A surface that mixes charged side chains with small nonpolar patches poses a mixed chemical problem: a binder must accommodate the charges, cover the exposed carbon and compensate any polar group that it strips of water. The target here, a bacterial peptidyl-prolyl cis-trans isomerase, presents such a site, built mostly from loops bearing arginines, asparagines, prolines and tyrosines. All structures and changes in binding described here are computed predictions, not measurements.

The target sequence is: MANRIVNIETNKGIIRFELLEEDAPKTTENFRLLAERGYYDGVGFHRVIKGFMIQGGDPTGTGRGGESASGGRFPDEINRSSEVYSRGYKAGTVAMANAGPNTNGSQFFIMHTDYNLPPNYTIFGRVIEGQDVVDSIAATETDRGDKPTSPVTMEKVTIEEAQ

The starting design, a minibinder of 92 residues, is: MIELKGKPSEGLTVRGLYDEDDDFISYTLQVEDEDGDEYAIFAAKDKKTGKYVIIQASEEEWEIFIKIAKEQGFDELLEMIEEAVAYRLANR

Folding the sequences together gives this model.
Amino acid sequence: MANRIVNIETNKGIIRFELLEEDAPKTTENFRLLAERGYYDGVGFHRVIKGFMIQGGDPTGTGRGGESASGGRFPDEINRSSEVYSRGYKAGTVAMANAGPNTNGSQFFIMHTDYNLPPNYTIFGRVIEGQDVVDSIAATETDRGDKPTSPVTMEKVTIEEAQ
Amino acid sequence: MIELKGKPSEGLTVRGLYDEDDDFISYTLQVEDEDGDEYAIFAAKDKKTGKYVIIQASEEEWEIFIKIAKEQGFDELLEMIEEAVAYRLANR
């Protein structure tokens, strides 16, 4: 079955990424449910680090918020021997942010550049269009907490159904 | 993965985690407050390049996590966090 595609309409342009549904079935379902409920609509990228990644998906904008679709935390889906983790955190990789093992909620990040990062974050997506938009977001001016000085928001997040 | 023993501190539950593989040495300092909110700082050192990464926690929170690591006596974790913070500040 073909993977579903996420469309993120931002105030900087559109990012499209493939959900890696075989590699991270629970994580991709969580993201899909949140997106379909409008959970991410109007939510920003609150932590942006040029040369690393852009992070968002927290409706509070503080970095401490966000809930999973079930309202709790859920386990990591990390297979260190898989091709996904052998490839690792390349530009355009989409992964879950967390507060330690098995603390996934709603926050996620998109890699700006290739980065050698330990395999502590569930990889659940890959950008297929709009890496230039990711680049543009990553280049925005930020404060000391890495927060954009001009808000970068996900105006609408939608899922294209599989054929 | 190795858990560092923590103690309750001012109504917080504190957990230190250590992990090491061929490529990285890493530490997590995880804190849960009375309301059930969780905070964490994650720091890792790439063993081949000596580069540090800090994942999670804002710059404002780094000093809080350093204080907690000191209070808990997590000496190796504290050293790692302080070095990672210094590296990040020097390379921004």

Each variant is made from, and compared with, the working design, meaning the best sequence up to that point. A variant that scores above it takes its place; otherwise the mutations are discarded.

Q56N is predicted to destabilize the complex severely. The binder's Gln56, on the fifth strand, hydrogen-bonds to target Asn98, including its backbone. Asparagine keeps the amide but is a methylene shorter, and the variant has no reliably modelled binding mode. The amide probably needs the full reach of glutamine.

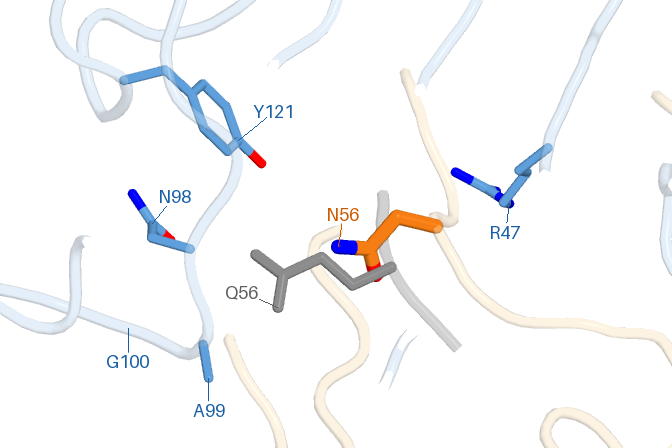
Close-up of Q56N, with the old side chain in gray, the new one in orange, and target residues including Arg47, Asn98 and Tyr121 in blue. Dashes in these pictures mark polar contacts in a single prediction; the text counts only contacts that most of the models share.

R92Y scores below the working design. Arg92, at the binder's C terminus, lies near target Arg144, so removing its charge might be expected to relieve repulsion. Yet the tyrosine variant cannot be placed on the target with confidence, a result the contacts do not explain.

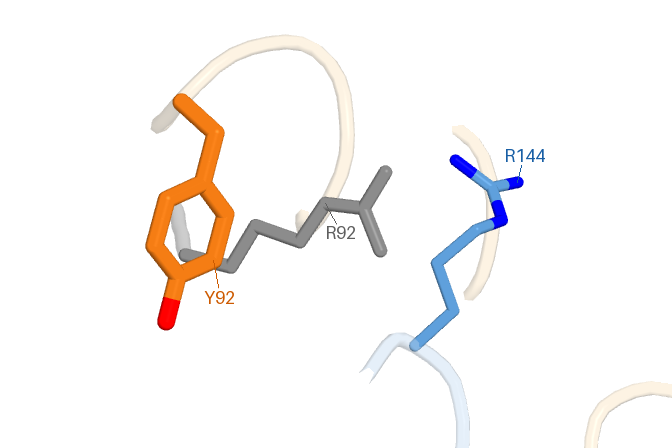
R92Y laid onto the earlier design's pose, with target Arg144.

The calculation strongly disfavors D21K. Asp21, on the binder's second strand, forms a salt bridge with target Arg80. The variant's placement is uncertain, but the likely cause is simple: lysine replaces an attraction with a repulsion between positive charges.

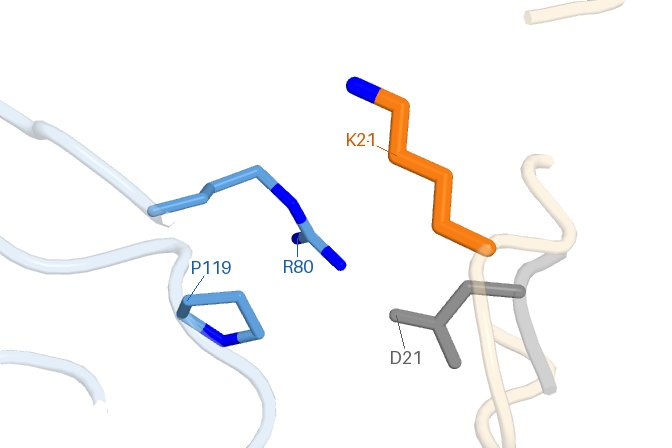
D21K with target Arg80 and Pro119.

E38D/D46S underperforms badly in silico. Both positions lie on the binder's fourth strand, where Glu38 pairs with target Arg73 and Asp46 hydrogen-bonds to target Asn116. No dependable geometry emerges for the variant. Either shortened side chain may fall short of its partner, and their effects cannot be separated.

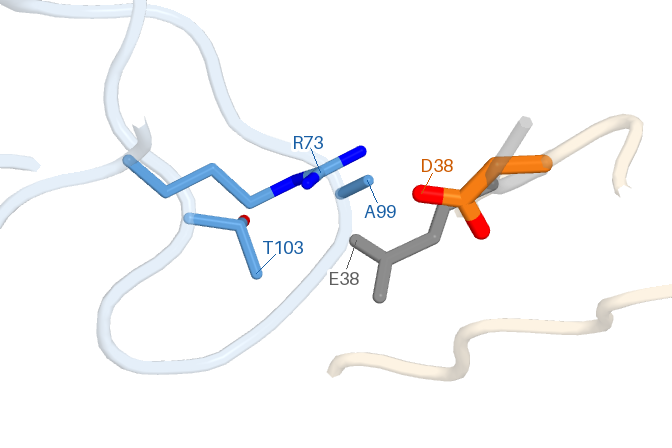
E38D laid onto the earlier design's pose, with target Arg73, Ala99 and Thr103.

A57D is predicted to diminish binding. Ala57, in a binder loop, only grazes target Arg47. An aspartate could in principle pair with that arginine, but the model settles on no trustworthy arrangement. A nearby opposite charge may be insufficient when a carboxylate must also shed water and point in a suitable direction.

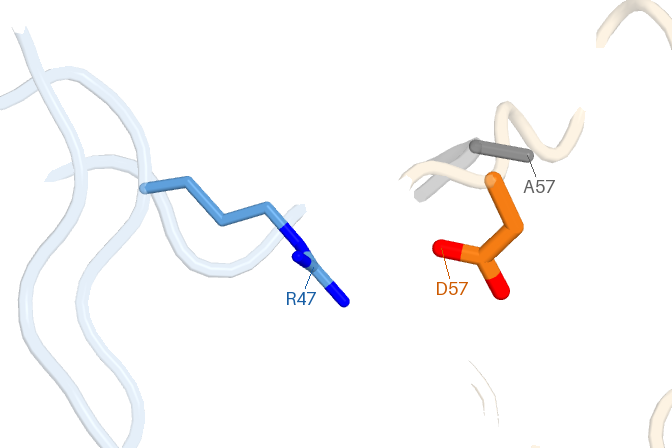
A57D with target Arg47.

L17F/E38Y is predicted to stabilize the complex and becomes the working design. On the binder's second strand, Phe17 rests against target Pro101 as leucine did, now offering an aromatic face to the proline ring. Binder Tyr38 gives up the glutamate's salt bridge to target Arg73 and lies against target Ala99, while binder Glu59 loses its packing against target Arg144. Better nonpolar contact plausibly outweighs these losses, although neither mutation can be credited alone.

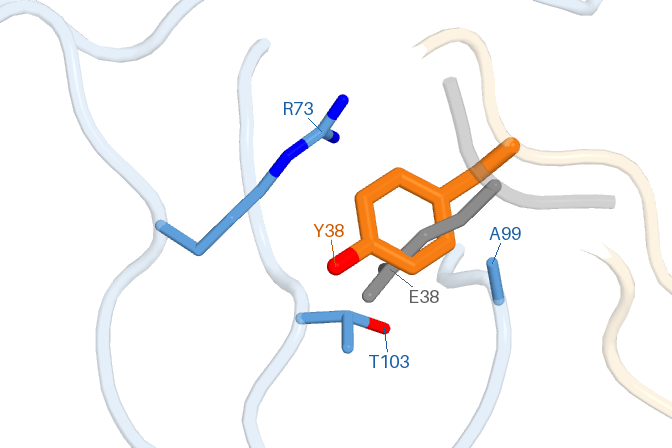
E38Y with target Arg73, Ala99 and Thr103.

Y38L outperforms this working design in silico and is carried forward with Phe17. Where the tyrosine met target Ala99, leucine fits against target Arg73, Ala99 and Thr103. Target Arg73 also gains a salt bridge to binder Glu32 and a hydrogen bond to the backbone of binder Gly36, and binder Glu59 recovers its packing. The smaller, branched side chain seems to fill this corner while letting the arginine reach polar partners.

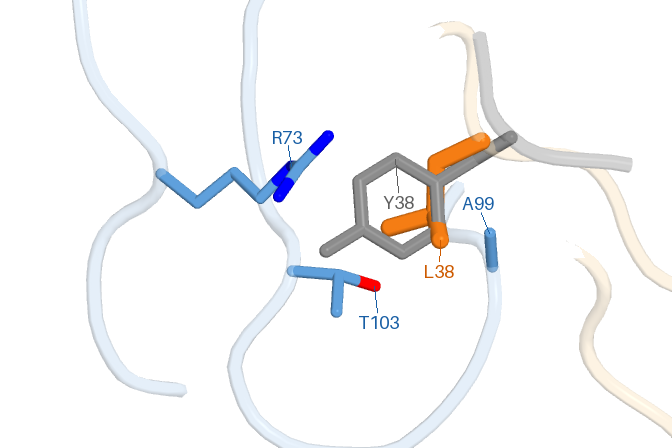
Y38L with target Arg73, Ala99 and Thr103.

G36P scores far below the working design. The backbone hydrogen bond from binder Gly36 to target Arg73 disappears, and proline makes no lasting contact in its place. The whole binder shifts, separating its Phe42 from target Pro118 and its Ile55 from target Phe52 and Tyr121. Proline's ring probably forbids a backbone conformation that glycine allows in the fourth strand, with consequences across the interface.

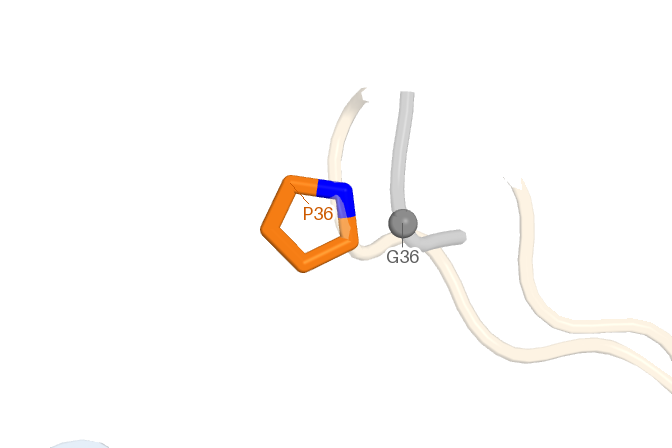
G36P, with no target residue near enough to be drawn.

D21N is disfavored by the calculation. The salt bridge from binder Asp21 gives way to glancing contact with target Arg80 and Pro119. Elsewhere the binder gains packing at Ala44 but loses some at Ile55, Ser58 and Glu59. Because asparagine is close to aspartate in size, this result and that of D21K together suggest that the negative charge itself matters.

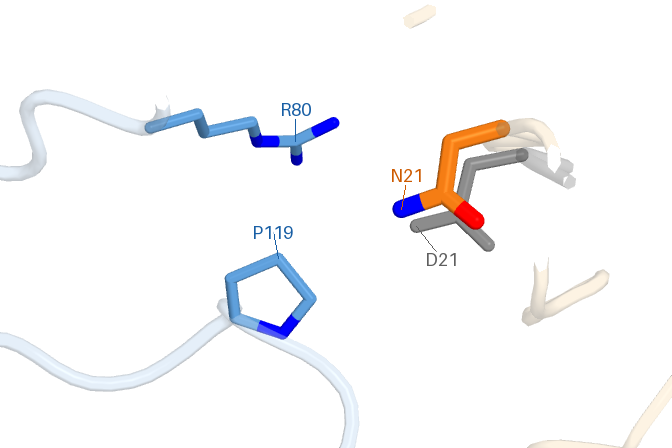
D21N with target Arg80 and Pro119.

A40L/Q56Y is predicted to diminish binding sharply. Binder Ala40, on the fourth strand, sits against target Ala99, while binder Gln56 at this stage hydrogen-bonds to target Tyr121 and the backbone of target Asn98. Both replacements add bulk, and no convincing complex is obtained. Crowding at either position, or loss of the glutamine amide, could be responsible.

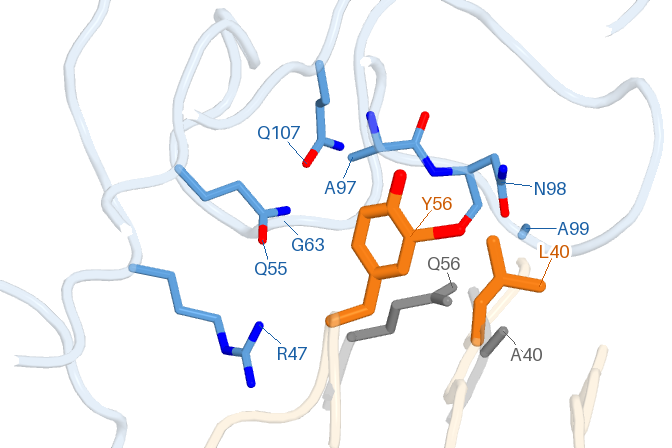
A40L/Q56Y with target residues including Arg47, Gln55, Asn98 and Ala99.

R88K scores about level with the working design, which keeps its arginine. On the binder's second helix, Arg88 forms a salt bridge with target Asp146, whereas lysine merely brushes target Tyr115; binder Ala44 meanwhile gains packing against target Pro118. This salt bridge appears to contribute little, or to be readily compensated, unlike the one at binder position 21.

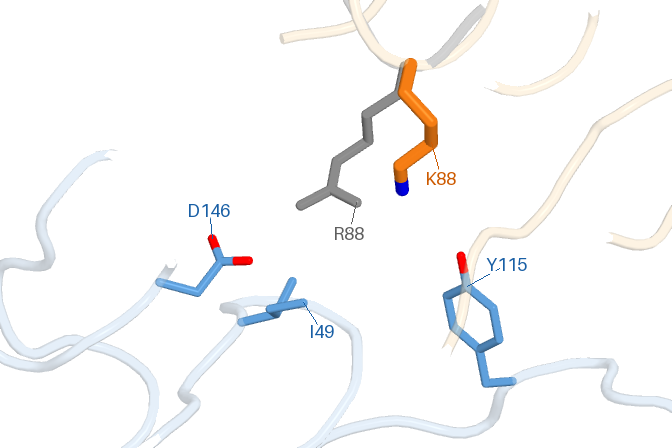
R88K with target Ile49, Tyr115 and Asp146.

L38Y/A44S underperforms in silico. Binder Ser44, on the fourth strand, meets target Pro118 more fully than alanine did. Binder Tyr38 keeps contact with target Arg73 and Ala99 but not Thr103, and the arginine loses its links to binder Glu32 and Gly36. This largely reverses the changes seen with Y38L, making tyrosine the likelier cause, though the serine is not tested alone.

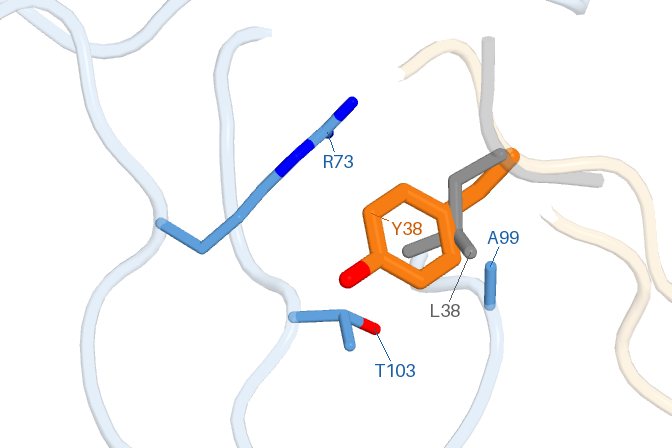
L38Y with target Arg73, Ala99 and Thr103.

F17K is predicted to destabilize the complex greatly. Binder Phe17 covers target Pro101, whereas lysine finds no persistent partner, and binder Met1 loses its hold on the same proline. A gain in packing at binder Ala44 does not make up the difference. A flexible, charged side chain is presumably a poor cover for this nonpolar ring.

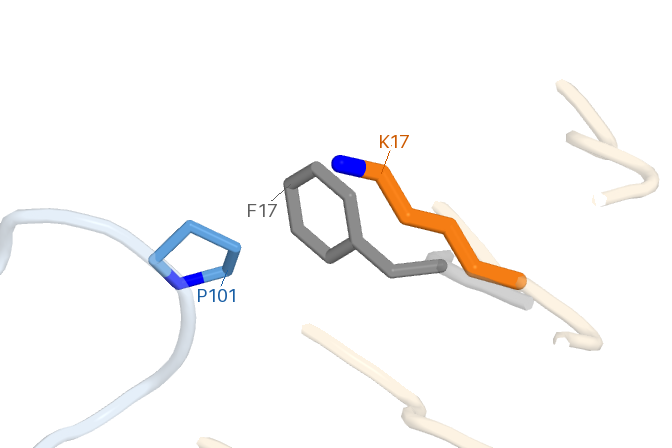
F17K with target Pro101.

Y39I/D46T is heavily disfavored by the calculation. On the binder's fourth strand, Tyr39 lies against target Arg64 and Asp46 hydrogen-bonds to target Asn116; the variant's own contacts cannot be reliably assigned. Isoleucine lacks the flat ring that suits an arginine, and threonine lacks the carboxylate. Both variants that replace binder Asp46 fare poorly, but each carries another mutation, so its importance remains an inference.

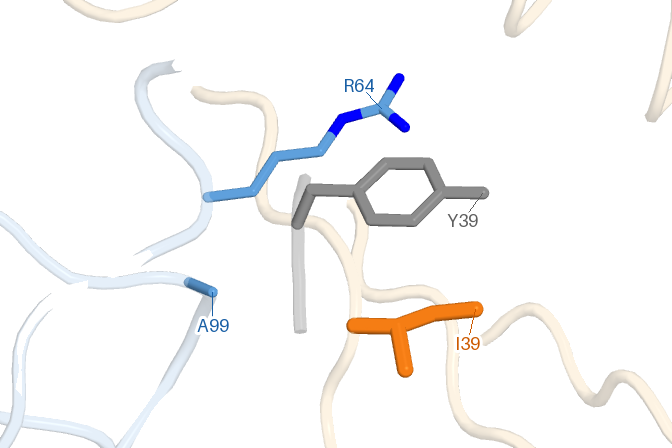
Y39I laid onto the earlier design's pose, with target Arg64 and Ala99.

F42M is predicted to boost binding, and it joins Phe17 and Leu38 in the working design. Phenylalanine at this fourth-strand position contacts target Pro118 and Asn120, whereas methionine reaches target Asn98, Ala99 and Tyr121. Its flexible chain may enter a space that a rigid ring cannot. Binder Ala44 and Ile55 also settle against target Pro118, and Ile55 gains a backbone hydrogen bond to target Arg47. In exchange, binder Ile55 and Glu59 lose packing against target Phe52 and Arg144, respectively.

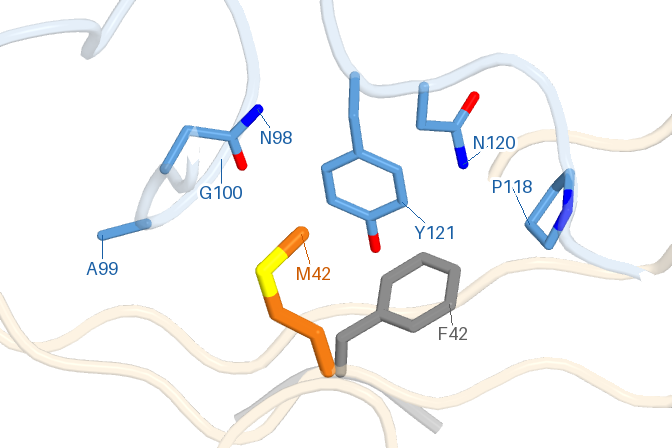
F42M with target residues including Asn98, Ala99, Pro118, Asn120 and Tyr121.

Q30Y/A57Y scores far below the updated working design. On the binder's third strand, Gln30 hydrogen-bonds to the backbone of target Ala99; tyrosine instead leans on target Thr103. Binder Tyr57 does not keep even the alanine's light contact with target Arg47. The fifth strand's contacts rearrange, with binder Ile55 losing its hydrogen bond to that arginine and binder Ile54 taking over contact with target Leu117. The lost amide, the added bulk or both may be at fault.

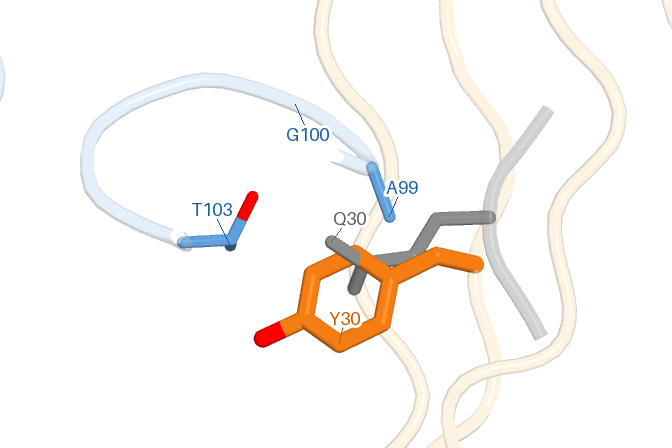
Q30Y with target Ala99, Gly100 and Thr103.

With M1F, binding is predicted to diminish markedly. The binder's N-terminal methionine touches target Pro101, and phenylalanine keeps that contact while adding target Asn120. However, binder Met42 parts from target Tyr121, and binder Val53 loses packing against target Tyr115 and Leu117, despite new contacts through its backbone and through binder Ile54. A local gain seems to come at the expense of the fit elsewhere.

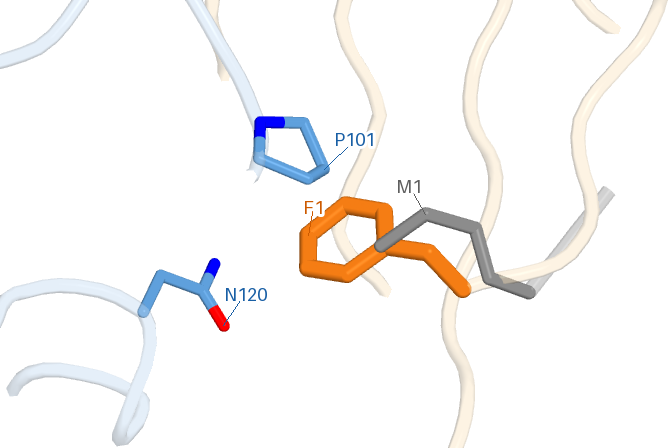
M1F with target Pro101 and Asn120.

I54Y underperforms by a wide margin in silico. Binder Ile54, on the fifth strand, only skims target Arg47 and Phe52, and tyrosine holds no consistent contact. Its neighbours suffer: binder Val53 loses target Tyr115 and Leu117, and binder Ile55 loses target Pro118. The β-branched isoleucine may therefore serve mainly to position the strand.

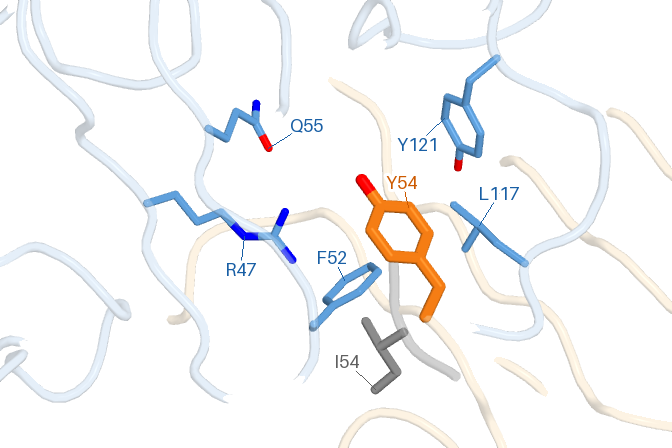
I54Y with target Arg47, Phe52, Gln55, Leu117 and Tyr121.

The best design overall carries L17F/E38L/F42M relative to the start. It scores far above the starting design, and its interface is predicted with confidence.

Its sequence is: MIELKGKPSEGLTVRGFYDEDDDFISYTLQVEDEDGDLYAIMAAKDKKTGKYVIIQASEEEWEIFIKIAKEQGFDELLEMIEEAVAYRLANR

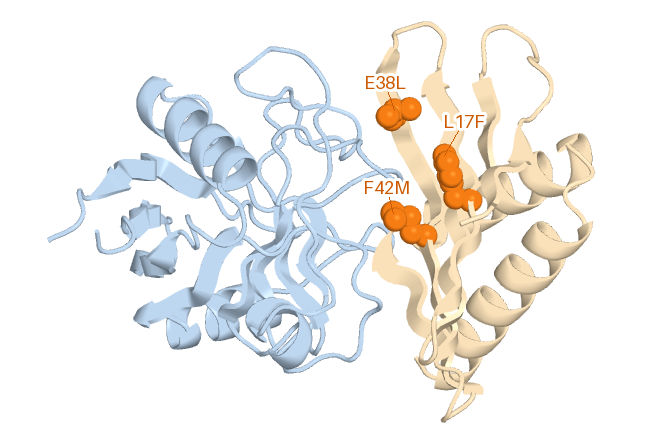
The whole final complex, with the target in pale blue, the binder in pale orange and the side chains that differ from the start as orange spheres.

Against this target, the predictions favor a binder whose strands present closely fitted nonpolar side chains to the loops. Binder Met1 and a hydrophobic residue at position 17, here phenylalanine, cover target Pro101. Around target Ala99, leucine is preferred to tyrosine at binder position 38, and methionine to phenylalanine at 42. Binder Phe24, Ala44, Val53 and Ile55 together cover the target's stretch from Tyr115 to Pro118.

Among polar groups, the predictions favor a carboxylate at binder position 21, facing target Arg80, and glutamine at 56, although that residue is not among the main contacts of the final model. Binder Gln30, Tyr39, Ala40 and Asp46 also seem worth keeping, on the weaker evidence of paired mutations, while position 88 accepts lysine as well as arginine. The changes to avoid in the binder are lysine at 17 or 21, proline in place of Gly36, aspartate at 57, and aromatic replacements at 1, 54 or 92. Added bulk is best judged by the whole modelled interface, since a side chain that gains a contact can cost other residues theirs.